# Changing a minibinder against a Rhizobiaceae NUDIX hydrolase

The target was a NUDIX hydrolase from Rhizobiaceae, or possibly one domain of it.

Target sequence: MTSEPSHLQKLAQAGELLFTGDVRKQYAAICYRREAAEEYEMLIVTGRKSGRWVLPRGWPMDGKSPHKVAAREAFEEAGIRGKAGKKPVGYYTYAKRLDDGRVAPCMVEVFALSVEKVVKNFPEQSQRQLRWVSFTEAQNLVDEPELRSLILNFGAGLIRRG

Starting minibinder, 83 residues: MEKYIKLLKEVVKEEKKKPVKEPESYTIKYKGYKFQVENNEDVVQVRLFDKETLKLYSVMAKKDAEESDFVVDVFQLPVVDDD

This is the structural model for those sequences.
Amino acid sequence: MTSEPSHLQKLAQAGELLFTGDVRKQYAAICYRREAAEEYEMLIVTGRKSGRWVLPRGWPMDGKSPHKVAAREAFEEAGIRGKAGKKPVGYYTYAKRLDDGRVAPCMVEVFALSVEKVVKNFPEQSQRQLRWVSFTEAQNLVDEPELRSLILNFGAGLIRRG
Amino acid sequence: MEKYIKLLKEVVKEEKKKPVKEPESYTIKYKGYKFQVENNEDVVQVRLFDKETLKLYSVMAKKDAEESDFVVDVFQLPVVDDD
Repeated sequence: MTSEPSHLQKLAQAGELLFTGDVRKQYAAICYRREAAEEYEMLIVTGRKSGRWVLPRGWPMDGKSPHKVAAREAFEEAGIRGKAGKKPVGYYTYAKRLDDGRVAPCMVEVFALSVEKVVKNFPEQSQRQLRWVSFTEAQNLVDEPELRSLILNFGAGLIRRG
Repeated sequence: MEKYIKLLKEVVKEEKKKPVKEPESYTIKYKGYKFQVENNEDVVQVRLFDKETLKLYSVMAKKDAEESDFVVDVFQLPVVDDD
């Protein structure tokens, strides 16, 4: 298999470009619960390969709305059941390493999920570590700059509402 | 890069005029670049990803915002190989 593009292919790729329109989409959930009158916790989980702290997230599913995908991933990855808002609370981007070694942007739509129940037996329970942390702690533990800001803004909005 | 931010602001100015009832996510081509647009009732956000530097250029605006109030961000993206 040829692993390098031809000179003509390199010229075409440069013209198409510096920027890709081939953005991959995922859906994620901020799973939150009230700990006290003005105190909230949210869930973070480890990535299965990286061990980095992330939100439960997954790829689009045919015929399923984005907030329902986020809710399903929260259950499968963390045993969370609850009510997910229909509108995203924000977005963040990370660079996804593809199977062929290339890197593409992956944009994550984030939905708020108010936790109603935590289930101990869930599909990925042996593959992930889970932590319940404050919004301030969560933003310190995740790596993506946009996600850090989103978590703080969401948390501030909850406190103002209550 | 100043030129990318200028182009992003131009795209935001045009796309924020679009009447949007439901959240929309789409790509547009403008001046030889592909821009990713997230557009809803409240805000528009336009992104450009530089695959060579792994930087994300982003401009966001509320629908009624003047250009001086556009939010400009440039991020170095982490590379992730989960799953």

The site centered on target strands carrying Tyr91 through Arg97, Val103, Pro105, Met107 and Glu109. Around them lay a loop containing Asp22 and Val23, a helix bearing Pro145 and Glu146, and a basic region including Arg48, Lys49 and Arg52. The binder met this surface mainly with its own strands and an acidic tail.

All structures and binding effects described here were computed rather than measured, and may be mistaken.

## Threonine in place of Glu38

The first design, with threonine in place of Glu38 on the binder's second strand, was favored by the calculation. The glutamate had rested against target Tyr91 and Met107, with its negative charge close to that of target Glu109. Threonine kept the Tyr91 contact and removed the charge, so relief of repulsion was a likely explanation. This became the working design.

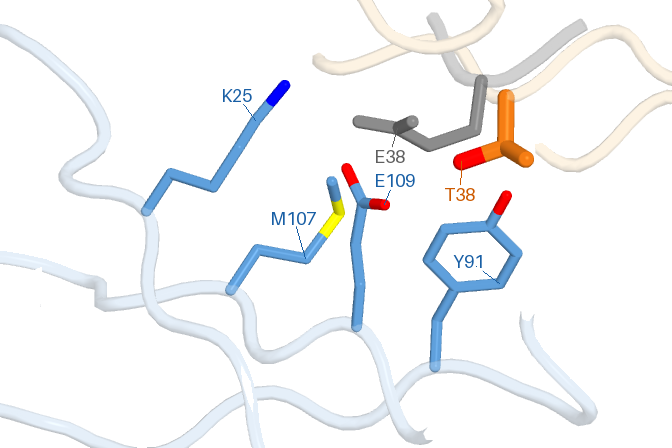
Threonine (orange) in place of binder Glu38 (gray), with target Lys25, Tyr91, Met107 and Glu109 in blue. These views use one predicted model apiece and draw its polar contacts as dashes; the text follows the consensus of the predictions, so the two can differ.

## Tyrosine in place of Asp82

Computed binding went down with tyrosine in place of Asp82, in the tail. The aspartate had hydrogen-bonded to target Ser50 and to the backbone of Lys49 and Ser50. Tyrosine lay against target Gly47 and Arg57 and retained a backbone hydrogen bond to Lys96, but its ring apparently could not compensate for the lost polar contacts. Asp82 stayed.

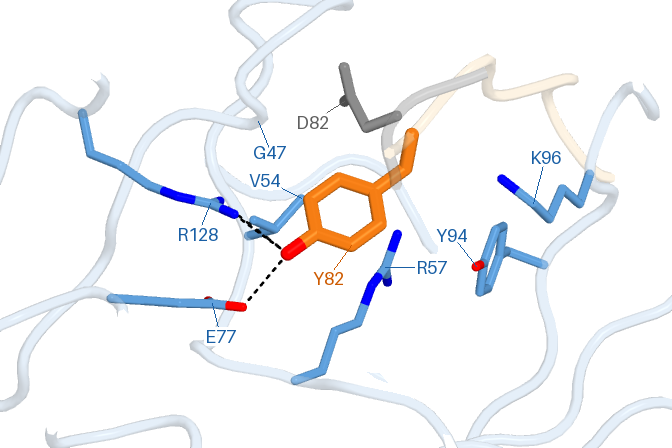
Tyrosine in place of binder Asp82, with target residues including Gly47, Arg57 and Lys96.

## Histidine in place of Phe75

Histidine in place of Phe75, on the fifth strand, was predicted to be neutral. Both rings sat against target Pro145 and Glu146, suggesting that a smaller, more polar ring could do the same job. The working design kept phenylalanine.

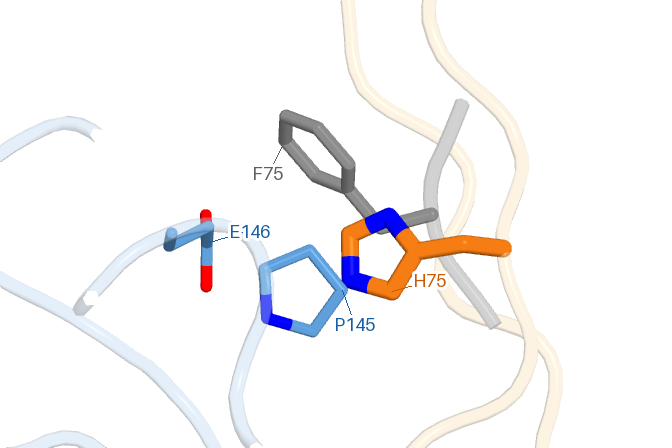
Histidine in place of binder Phe75, beside target Pro145 and Glu146.

## Leucine in place of Phe75

The calculation disfavored leucine in place of Phe75. Leucine also reached target Pro145 and Glu146, so the contact partners alone did not explain the result. Taken with the histidine design, it suggested that a flat ring mattered more here than hydrophobicity. Phe75 was retained.

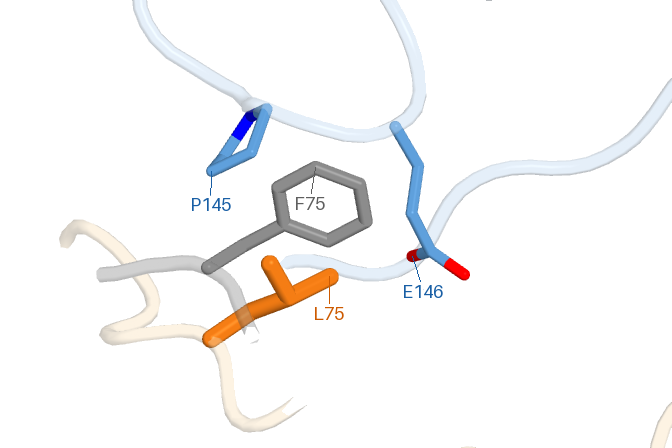
Leucine in place of binder Phe75, beside target Pro145 and Glu146.

## Glutamate in place of Asn40

With glutamate in place of Asn40, in a binder loop, computed binding went up. Either residue only grazed target Tyr91, leaving no clear local explanation. Elsewhere, binder Ser25 gained hydrogen bonds to target Lys25 and Glu109, and binder Pro23 met target Lys87, so the benefit may have been indirect. Glu40 joined Thr38 in the working design.

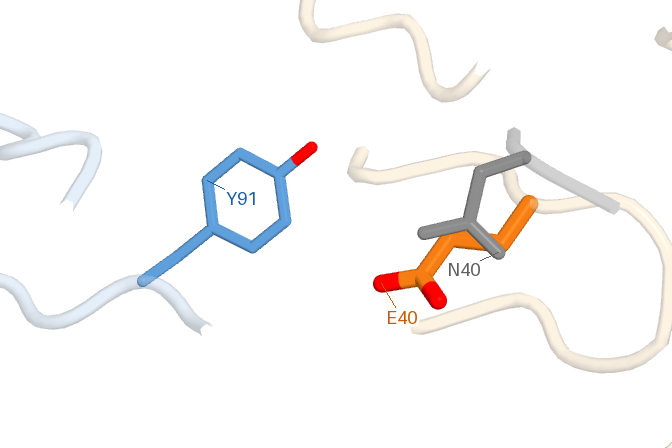
Glutamate in place of binder Asn40, with target Tyr91.

## Isoleucine in place of Thr38

Isoleucine in place of Thr38 was predicted to be strongly deleterious. In this comparison, both side chains touched target Tyr91 and Met107, while binder Phe49 lost its contact with target Ala95. Isoleucine shares threonine's branching but is larger and lacks the hydroxyl. Its bulk may have disturbed the fit between the strands, although the contacts did not account for so large a drop. Thr38 stayed.

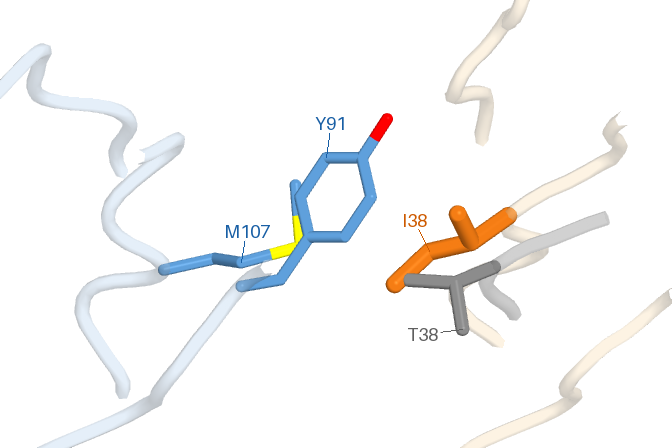
Isoleucine in place of binder Thr38, with target Tyr91 and Met107.

## Alanine in place of Val79

Alanine in place of Val79, in the tail, was predicted to be beneficial. Valine had leaned on target Arg97, whereas alanine touched both Arg97 and Val103, and the binder shifted on the target. Binder Val80 reached target Arg52, and binder Asp81 formed a backbone hydrogen bond with target Ser50.

Some other tail contacts disappeared, and Asp81 approached the similarly charged target Asp99. On balance, the smaller side chain may have let the tail settle more comfortably. Ala79 was carried forward.

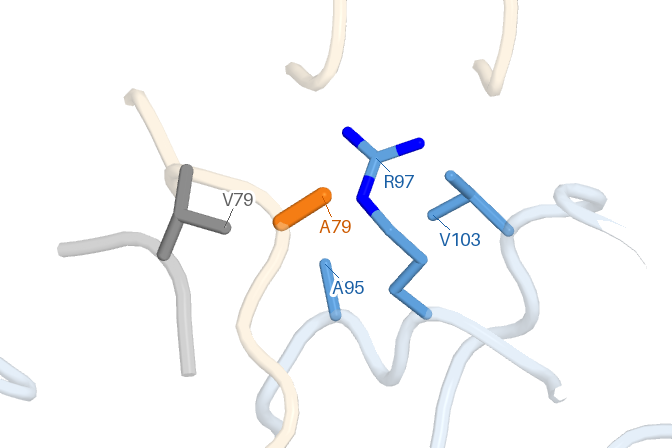
Alanine in place of binder Val79, with target Ala95, Arg97 and Val103.

## Glutamate in place of Lys34

The calculation favored glutamate in place of Lys34, on the second strand. Lysine had touched target Leu18 and formed a salt bridge with Asp22. Glutamate instead lay against target Val23 and hydrogen-bonded to the backbone of Asp22 and Val23.

A carboxylate can accept hydrogen bonds from backbone NH groups even when the loop carries an acidic side chain. That arrangement seemed to outweigh the salt bridge, and Glu34 entered the working design.

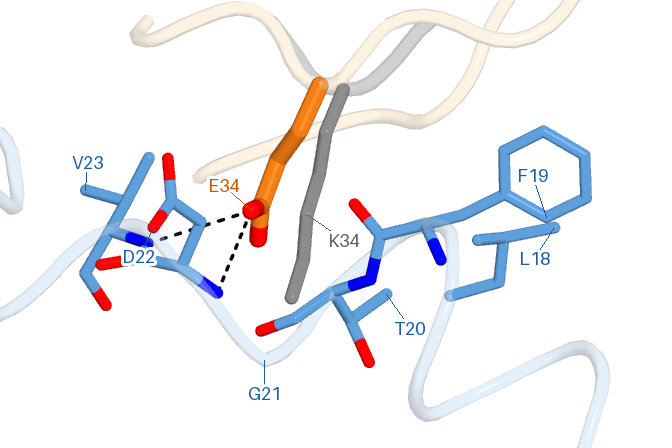
Glutamate in place of binder Lys34, beside target residues Leu18 through Val23.

## Isoleucine in place of Thr38, with Glu34 and Ala79 present

Computed binding went down when isoleucine in place of Thr38 was tried in the updated working design. Isoleucine added target Met107 to the Tyr91 contact, but hydrogen bonds were lost from binder Gln45 to target Glu146 and from binder Asp82 to target Lys49. Both isoleucine designs thus suggested that extra hydrophobic bulk suited this position poorly. Threonine was kept.

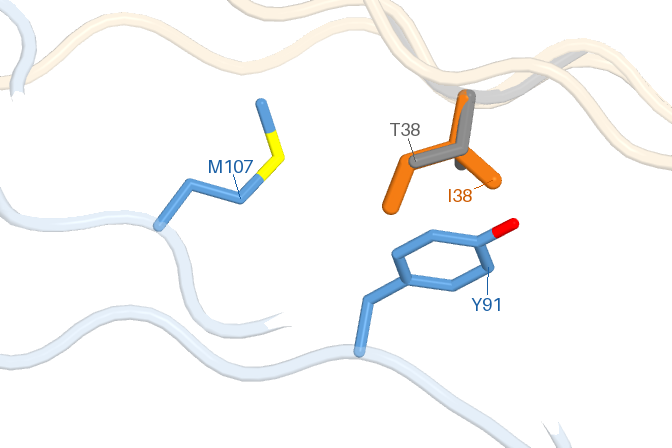
Isoleucine in place of binder Thr38, next to target Tyr91 and Met107.

## Threonine in place of Asp82

Threonine in place of Asp82 left computed binding about the same. By this stage, the aspartate had salt bridges to target Arg52 and Arg57, along with hydrogen bonds to Ser50 and the backbone of Arg48 and Lys49. Threonine gave these up and touched target Arg97.

New contacts elsewhere, including binder Pro78 against target Asp143 and Glu144, may have compensated. The aspartate's network therefore looked replaceable, and its loss alone might not explain the tyrosine result. The working design retained Asp82.

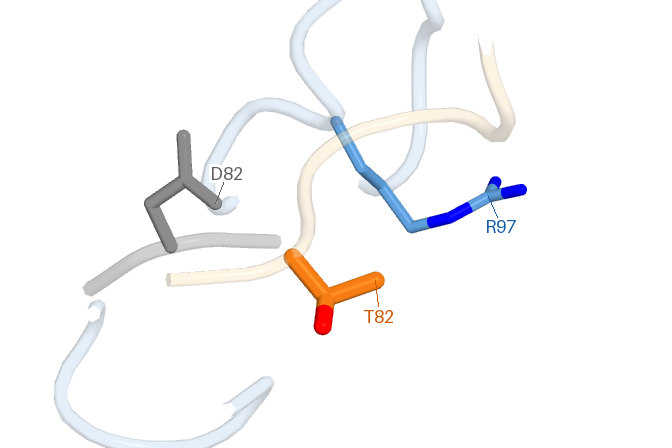
Threonine in place of binder Asp82, with target Arg97 and the earlier binder overlaid on the new pose.

## Valine in place of Asp81

Valine in place of Asp81 was predicted to be neutral. The aspartate had made a salt bridge with target Lys49 and a backbone hydrogen bond with Ser50. Valine instead rested on target Tyr94 and paired its backbone with Ala95 and Arg97. The tail appeared to have alternative arrangements of similar merit, and the change was not adopted.

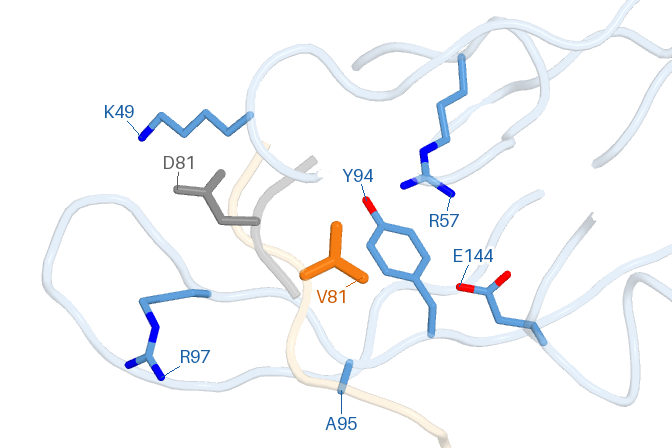
Valine in place of binder Asp81, with target residues including Lys49, Tyr94, Ala95 and Arg97.

## Lysine in place of Pro78

The calculation was indifferent to lysine in place of Pro78, near the start of the tail. Each residue merely brushed target Ala95, which probably explained why such different side chains were tolerated. Pro78 remained.

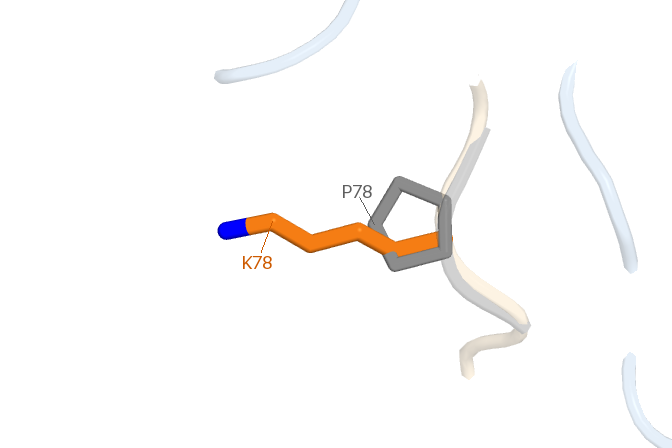
Lysine in place of binder Pro78, with no target residue near enough to be drawn.

## Arginine in place of Glu34

Arginine in place of Glu34 was disfavored by the calculation. Glutamate's hydrogen bonds to the backbone of target Asp22 and Val23 gave way to glancing contacts with Leu17, Thr20, Gly21 and Asp22. Binder Thr27 also lost touch with target Val23. Like lysine, arginine cannot accept backbone hydrogen bonds through its side chain, a plausible reason why both fared worse than glutamate. Glu34 stayed.

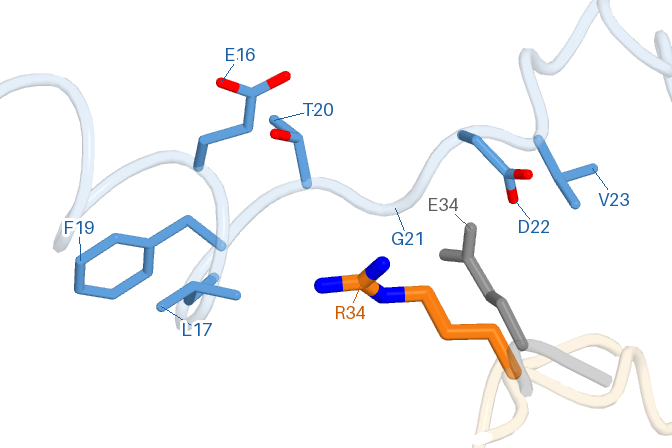
Arginine in place of binder Glu34, with target residues including Leu17, Thr20, Gly21, Asp22 and Val23.

## Lysine in place of Leu56

Computed binding went down sharply with lysine in place of Leu56, on the fourth strand. Leucine had sat against target Thr93. The lysine design could not be placed reliably on the target, so its contacts were unknown. Putting a charge into a closely fitted part of the interface may have been costly. Leucine was kept.

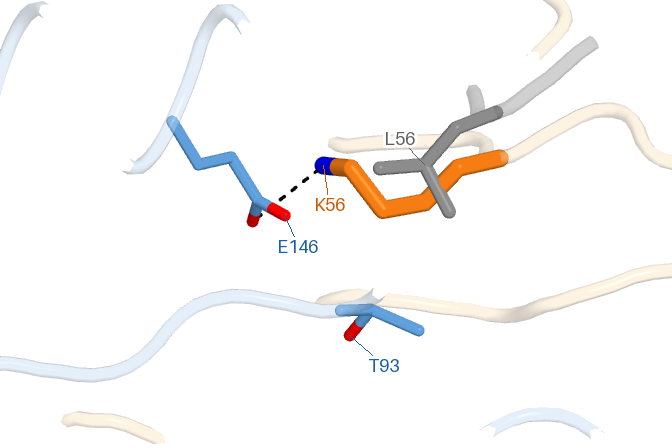
Lysine in place of binder Leu56, with target Thr93 and Glu146.

## Histidine in place of Gln36

Histidine in place of Gln36, on the second strand, was predicted to be deleterious. Glutamine had fitted against target Val23, Thr93 and Met107 and hydrogen-bonded to Thr93. Histidine kept the Val23 and Met107 contacts but lost Thr93, perhaps because its rigid ring could not reach as the flexible glutamine did. Gln36 was retained.

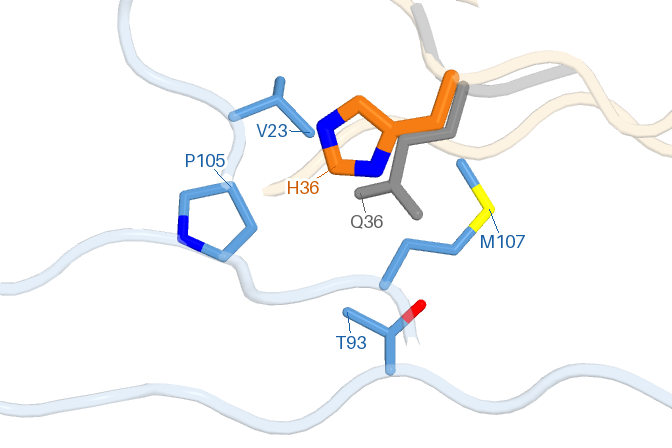
Histidine in place of binder Gln36, with target Val23, Thr93, Pro105 and Met107.

## The resulting design

The best design carried glutamate in place of Lys34, threonine in place of Glu38, glutamate in place of Asn40 and alanine in place of Val79. Its computed binding was far better than that of the starting design, and its interface was predicted with confidence.

Final sequence: MEKYIKLLKEVVKEEKKKPVKEPESYTIKYKGYEFQVTNEEDVVQVRLFDKETLKLYSVMAKKDAEESDFVVDVFQLPAVDDD

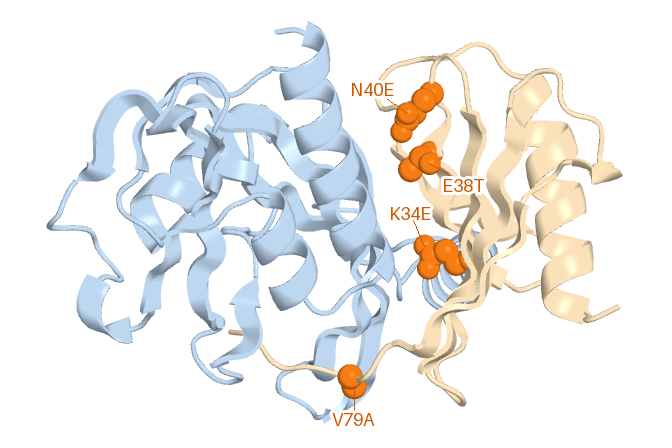
The whole final complex, with the target in pale blue, the binder in pale orange and the changed side chains as orange spheres.

## What this target wanted from a binder

The predictions favored mostly uncharged side chains against the target's central strands. Binder position 38 did best with small, polar threonine beside target Tyr91, while target Thr93 was served by hydrogen-bonding Gln36 and hydrophobic Leu56. Binder Phe49 and Leu77 added nonpolar contact, Ser25 bonded to target Lys25 and Glu109, and binder Gln45 and Arg47 engaged target Glu146, although those positions were never varied.

At the edges, the calculation preferred a hydrogen-bond acceptor at binder position 34, facing the backbone of target Asp22 and Val23, and a flat ring at 75, against target Pro145. It also favored glutamate at 40, for unclear reasons, and a small side chain at 79. The tail paired with the target's backbone through binder Val80 and offered acids to the basic region, yet tolerated lysine at 78, valine at 81 or threonine at 82 individually.

The predictions argued most strongly against lysine at binder position 56 and isoleucine at 38. They also disfavored glutamate at 38, a positive charge at 34, histidine at 36, leucine at 75 and tyrosine at 82.